User: The target is a nitrogenase-associated protein from Pseudomonadota.

Target sequence: MATVHFWGKPGCQTNIRQQAILRAAGHELILHDLLHEAWSPQRLLDFFIDLPVEAWFNMNAPKVKSGEISPDLFDTSSALKAMIAEPILIRRPLIEIGTVRLAGFDAARLETLIGLNGKTVPDTCSASVAGHGGQAK

Starting nanobody, numbered sequentially: EVQLQASGGGLVQPGGSLRLSCAASGIKGSIDVMSWYRQAPGKQREVVATIVEDGFAVYQDSVEGRFTISRDMAKNTVYLQMNSLKPEDTAVYFCNAQLWTDYYRQYWGQGTQVTVSS

A model of the two together, with the target as the first chain:
Amino acid sequence: MATVHFWGKPGCQTNIRQQAILRAAGHELILHDLLHEAWSPQRLLDFFIDLPVEAWFNMNAPKVKSGEISPDLFDTSSALKAMIAEPILIRRPLIEIGTVRLAGFDAARLETLIGLNGKTVPDTCSASVAGHGGQAK
Amino acid sequence: EVQLQASGGGLVQPGGSLRLSCAASGIKGSIDVMSWYRQAPGKQREVVATIVEDGFAVYQDSVEGRFTISRDMAKNTVYLQMNSLKPEDTAVYFCNAQLWTDYYRQYWGQGTQVTVSS
């Protein structure tokens, strides 16, 4: 059992499924609204430090889907500035467990850190969900 | 205001079955997440099963394969079919609802007692 801080988007179906998996594994959730959080560049960077800049982005954000924003063209400073101005660009969810910070629902890493009892759901697009055994496609 | 009413508890022998119901009233719009929790004497309340609006369901390992959560969208009612009941399933069972429009707020029903004993 762990206490999991979860920054998501209210009404996001994928985030709701991820929260349900965490609760079913016996963890306590503290929910935060990612879009209205008082982000600073440093706070965001703490979640992203082990990822390439293009992986920091929500690929489903309207400006990313339209091509108005191309994540591969950003550096650290410009990405953080854009994300603070428009939090919808931030990859969801952001997760904090003690001193560990994750960007995205990394089921393999969460299983190792706190346990998910083999349950998983795709981080991004939907696929057939296995009933148990946690296999994403 | 949102109100949840749970029912269907009782005394049953090991291996038996029960079906819990939780009816929600006072809802503006739809309930996006409904769950069953349970609390055994001297233990913390724990989630048993959760169902999301699109039918995605997840279960605690100890009940998976034995319990089935379902909902009737027209009646705003969630059900828990509990089969192959064990003494370890003895607890007060609570229903819970979350609405997307009220991100931080959960609604709780009164508990219904389930006792599994020979």

All structures and binding changes here are computational predictions, unconfirmed by measurement.

How does the F56L candidate compare with the starting nanobody in affinity?

Advisor: It is predicted to fall far short. F56, in the binder's CDR2, rests against R17 and I21 on a target helix. With leucine there, no reliable binding pose emerges, which suggests that this patch needs the broad, flat ring. The starting design remains the parent sequence.

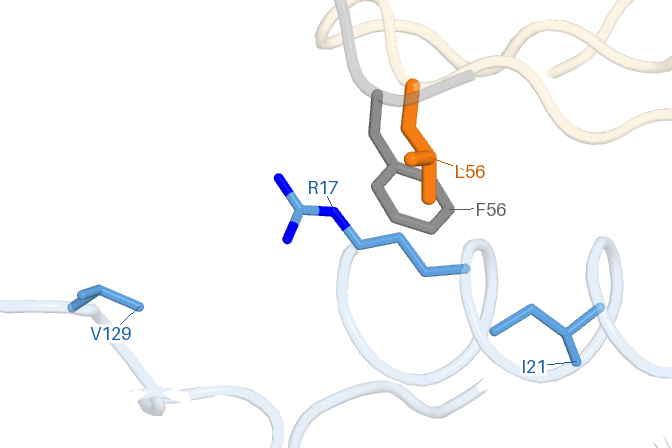
F56L beside target R17, I21 and V129, with the old side chain in gray, the new one in orange and target residues in blue. In every panel, a dashed line is a polar contact in that particular model; only those that persist from model to model count as bonds in the text.

User: How does A57T alter recognition of the target?

Advisor: Predicted recognition improves, and A57T joins the parent sequence. Neither alanine nor threonine makes a lasting contact from this CDR2 position, but the binder's D54 now lies against target Q13. The branched threonine may help indirectly by adjusting the local backbone.

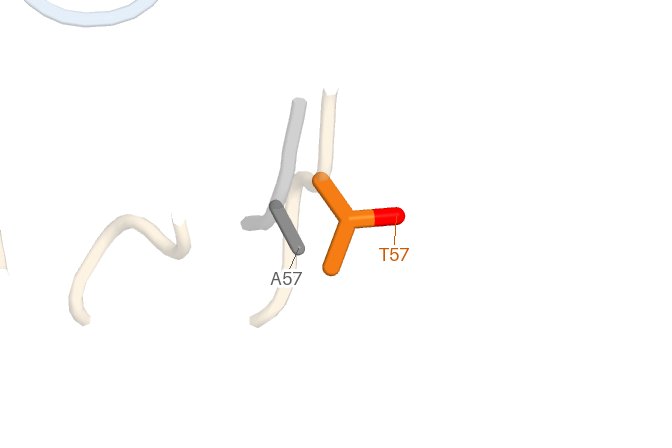
A57T, with no target residue near enough to be drawn.

User: Is V33M+Y104F an upgrade?

Advisor: Yes, a predicted upgrade, and both mutations are kept. In CDR1, valine touches target I16, while the longer methionine also reaches A20. In CDR3, F104 retains the tyrosine's contacts with target L31, H32 and D33 and adds P10. Binder V52 also meets target R17, and binder Q98 hydrogen-bonds to target Q19. Fuller nonpolar packing may explain the gain, though neither mutation can be credited alone.

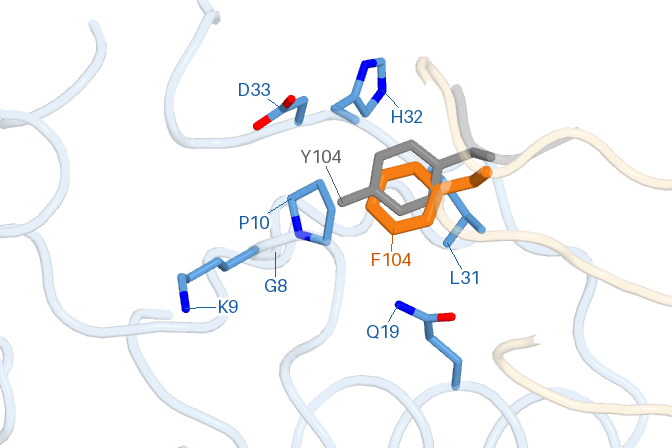
Y104F among target residues including P10, L31, H32 and D33.

User: Would Y103G bind more weakly than the parent sequence, or more strongly?

Advisor: More strongly, the predictions suggest, so it is carried forward. In this parent, CDR3's Y103 has no steady hold on the target, and glycine has none either. Elsewhere, binder M33, V47 and Q98 gain contacts with target Q19, A24 and L31 respectively, while binder V47, T50 and D61 lose those with target R23, A20 and N117. A more flexible loop may let its neighbours settle better.

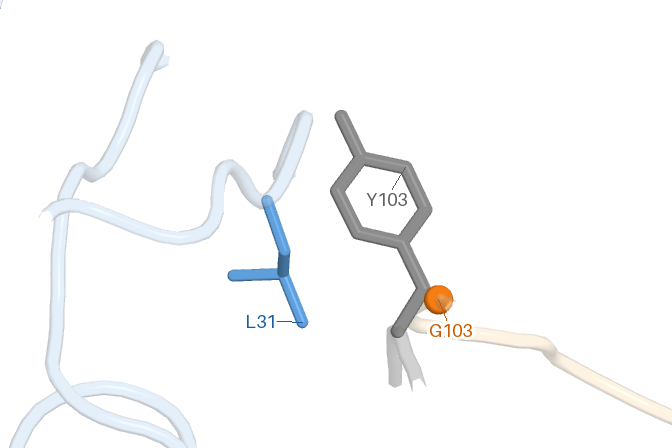
Y103G near target L31.

User: Is G55L+T57Q+Q98D predicted to bind more strongly?

Advisor: No, it is predicted to bind far more weakly and is dropped. In CDR3, Q98 hydrogen-bonds to target Q19 and R23 and touches L31, whereas aspartate offers only a salt bridge to R23. In CDR2, L55 loses glycine's faint contact with target G133, and Q57 loses a backbone hydrogen bond that T57 makes to target G134 in this parent. Binder D54 also lets go of target Q13 and R17. New contacts with target R23 and A20 apparently cannot compensate, and the blame cannot be assigned to one mutation.

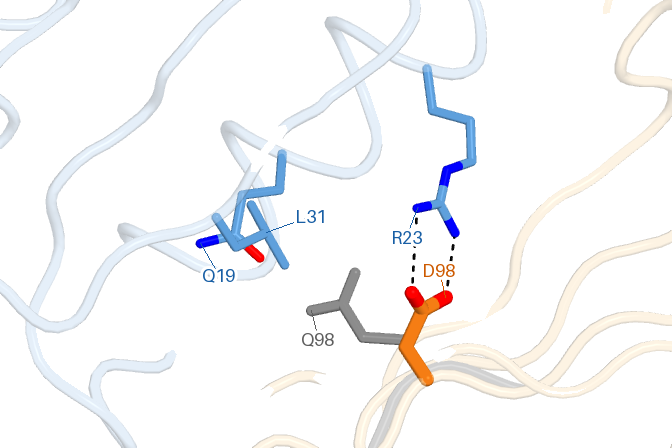
Q98D with target Q19, R23 and L31.

User: What's the likely effect of E53L+F104L?

Advisor: A large predicted loss in binding, so the parent sequence stays. The binder's F104 spans target P10, L31, H32 and D33, but leucine reaches only L31. In CDR2, E53 has no stable contact, and L53 merely grazes target Q13. Binder W100 picks up target H32, yet the missing ring at 104 is a plausible cause, although the two mutations are not separated.

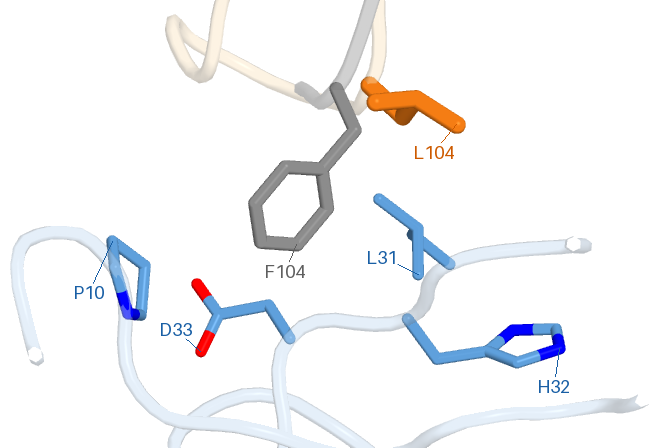
F104L with target P10, L31, H32 and D33.

User: How does Q106N compare with the parent sequence in affinity?

Advisor: The two are predicted to match closely, and Q106N is not adopted. This CDR3 glutamine only brushes target R23, while the shorter asparagine hydrogen-bonds to it. Such a bond may add little because it replaces bonds that both groups could make with water.

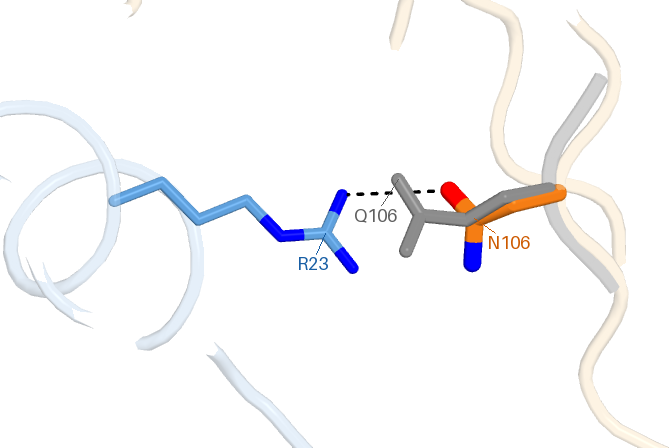
Q106N beside target R23.

User: How does V52T+Y59F+F104Y change recognition?

Advisor: Recognition is predicted to improve, and all three mutations enter the parent sequence. In CDR2, T52 keeps valine's contact with target I16 but not R17. F59 preserves the hydrogen bond to target K119, which comes from the binder's backbone and needs no tyrosine hydroxyl. Position 104 returns to tyrosine, covering target P10, L31 and H32 but no longer D33. These contacts do not explain the gain or single out its source.

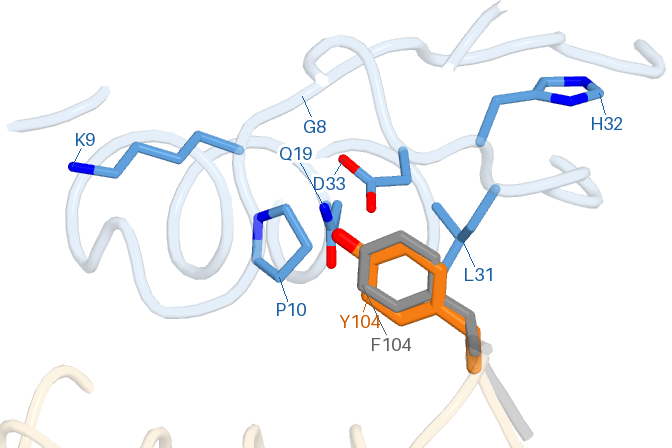
F104Y among target residues including P10, L31, H32 and D33.

User: Is W100L an upgrade?

Advisor: No, a predicted downgrade, so tryptophan stays. From CDR3, W100 lies against target P10 and D33. Leucine keeps P10 but trades D33 for G11, and binder M33 loses target Q19. The smaller side chain probably cannot cover this surface as the double ring does.

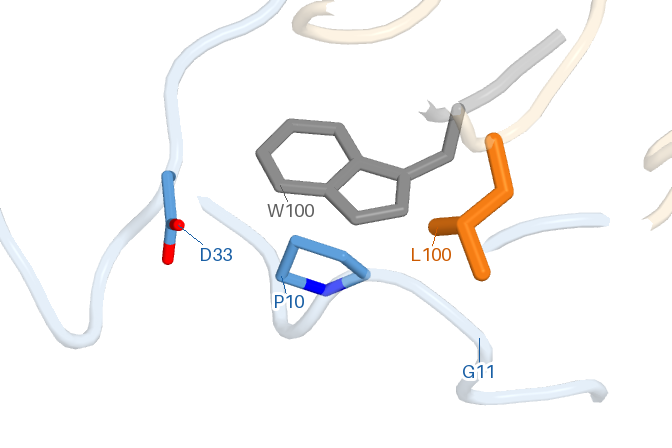
W100L with target P10, G11 and D33.

User: Would D54H+Y104N bind more weakly or more strongly?

Advisor: Much more weakly, by prediction, and the candidate is discarded. In CDR2, D54 forms a salt bridge with target R17, touches Q13 and hydrogen-bonds to it through the binder's backbone. Histidine retains only the touch, and binder E53 loses a hydrogen bond it makes to Q13 in this parent. N104 barely reaches target L31, where tyrosine covers P10, L31 and H32. Binder W100 picks up L31 and H32, but losing both a charge pair and a ring probably outweighs that.

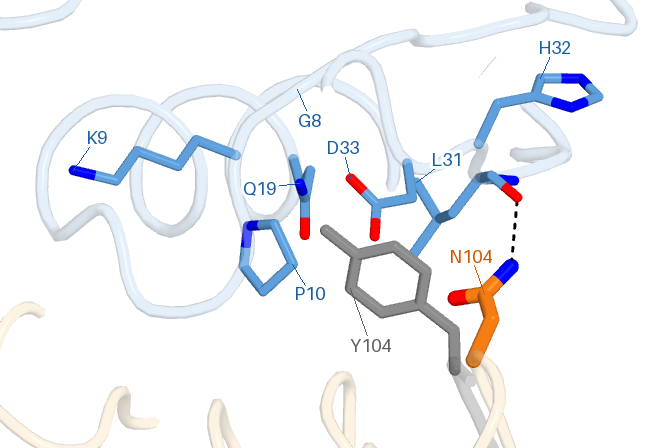
Y104N among target residues including P10, L31 and H32.

User: Is T57Q alone predicted to strengthen binding?

Advisor: No, predicted binding is comparable, and T57 stays. The threonine now only skims target G134 and Q135, and glutamine makes no persistent contact, while binder V47 regains target R23. This hints that T57Q is not the main problem in G55L+T57Q+Q98D, although the parent sequences differ.

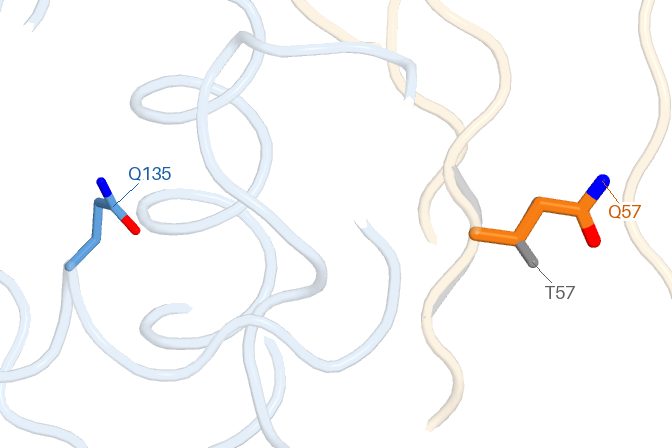
T57Q near target Q135.

User: What's the likely effect of D32V+D54Y?

Advisor: A predicted loss in binding, so neither is kept. Binder position 32, in CDR1, touches target I16 as either residue. Y54 lies against target Q13 and I16 and hydrogen-bonds to the G11 backbone, but gives up the R17 salt bridge and the backbone bond to Q13. Binder M33, S35 and Y37 gain contacts with target R23, while binder M33, E53 and Q98 lose target I16, Q13 and Q19 respectively. As with D54H, the missing negative charge is a suspect, though neither D54 mutation is tested alone.

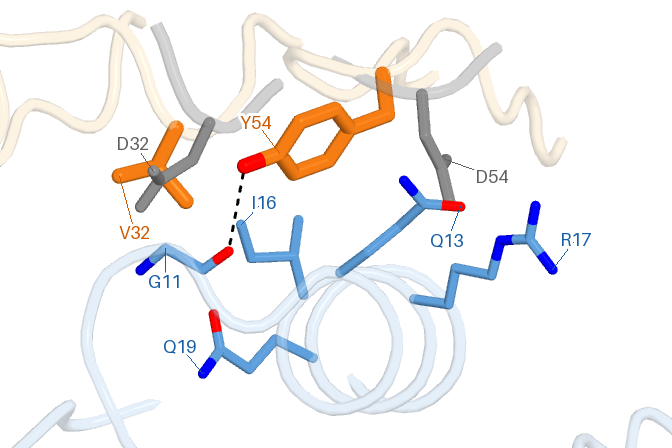
D54Y and D32V with target G11, Q13, I16, R17 and Q19.

User: How does Y104D compare with the parent sequence?

Advisor: It falls short in predicted affinity and is set aside. Aspartate holds none of the tyrosine's contacts with target P10, L31 and H32. The binder shifts its pose, and its W100 takes up L31 and H32. This single mutation supports what the leucine and asparagine candidates suggest: the patch prefers an aromatic ring at 104.

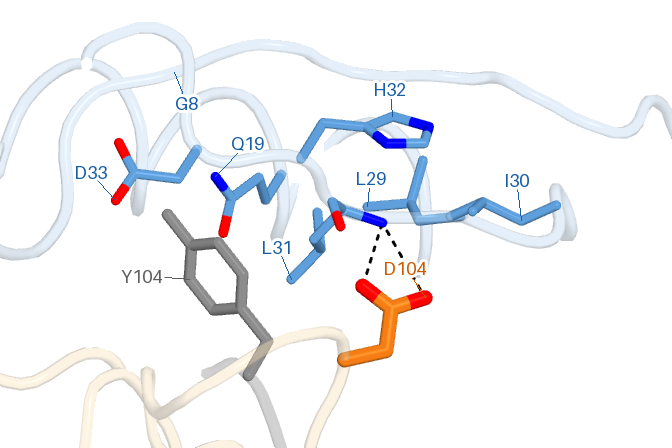
Y104D near target residues including Q19, L31, H32 and D33.

User: How does Q98R affect recognition?

Advisor: Predicted recognition worsens, so Q98 remains. Arginine keeps the hydrogen bond to target Q19, but loses glutamine's bond to R23 and contact with L31, and puts a positive charge close to R23. Binder Y104 also loses target H32. Although binder M33, S35 and Y37 engage R23, repulsion and lost packing probably dominate. Neutral glutamine seems to suit this spot because it can bond to both partners.

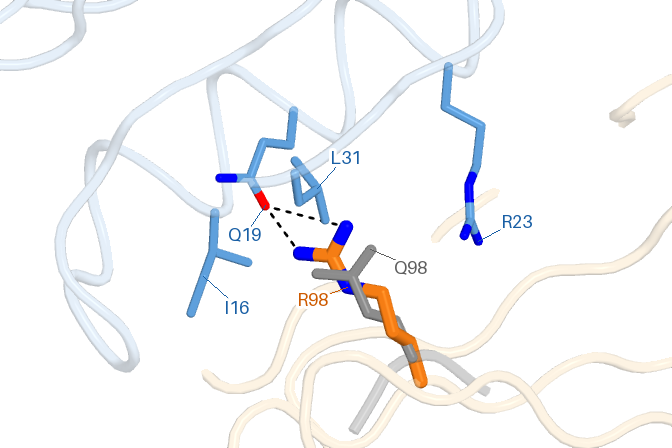
Q98R with target I16, Q19, R23 and L31.

User: Is T50H+T57M+Q106E an upgrade?

Advisor: No, it is modelled as a downgrade and is not kept. In CDR2, T50 hardly meets target A20, whereas histidine presses against A20, R23 and A24. M57 turns a faint contact into a backbone hydrogen bond with target G134, and E106 turns another into a salt bridge with target R23. However, binder M33 loses target I16. The bulkier histidine might disturb packing along the helix, but the contacts leave the cause unclear.

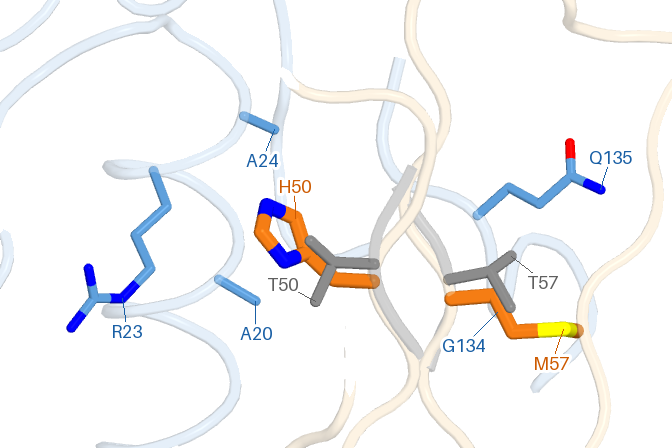
T57M and T50H with target A20, R23, A24, G134 and Q135.

User: Which design is best overall, and what does this target want from a binder?

Advisor: The best is the V52T+Y59F+F104Y candidate, predicted to bind far better than the start, with a confidently modelled interface. Its net mutations are V33M+V52T+A57T+Y59F+Y103G.

Final sequence: EVQLQASGGGLVQPGGSLRLSCAASGIKGSIDMMSWYRQAPGKQREVVATITEDGFTVFQDSVEGRFTISRDMAKNTVYLQMNSLKPEDTAVYFCNAQLWTDGYRQYWGQGTQVTVSS

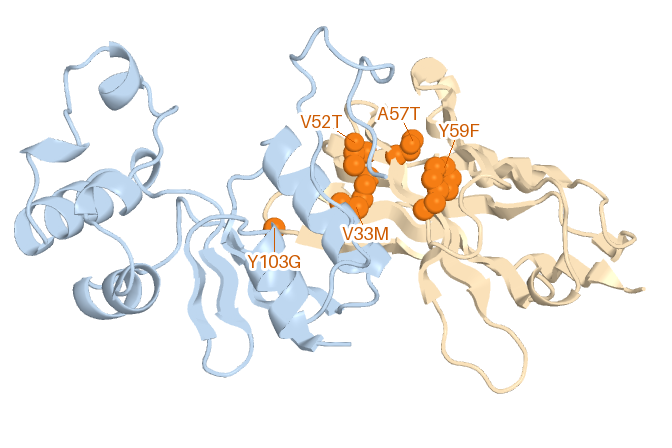
The final complex, with the target in pale blue, the binder in pale orange and side chains that differ from the start as orange spheres.

The predictions favor aromatic side chains at three binder positions: F56 against target R17 and I21, W100 against target P10 and D33, and tyrosine or phenylalanine at 104 over target P10, L31 and H32. They also favor a neutral Q98 bonding to target Q19 and R23, and probably an acidic D54 paired with target R17.

Around these, binder M33, V47, T52 and V58 cover the helix face bearing target I16, A20 and A24. Framework residues D61 and E64 form salt bridges with target K119, though neither is tested by mutation. Binder T57 and G103 appear to help indirectly.

The predictions argue against replacing the three rings with smaller side chains, placing a positive charge beside target R23, or giving up the salt bridge to target R17. They also give no reason to pursue extra bonds to R23, since no candidate that adds one improves predicted binding.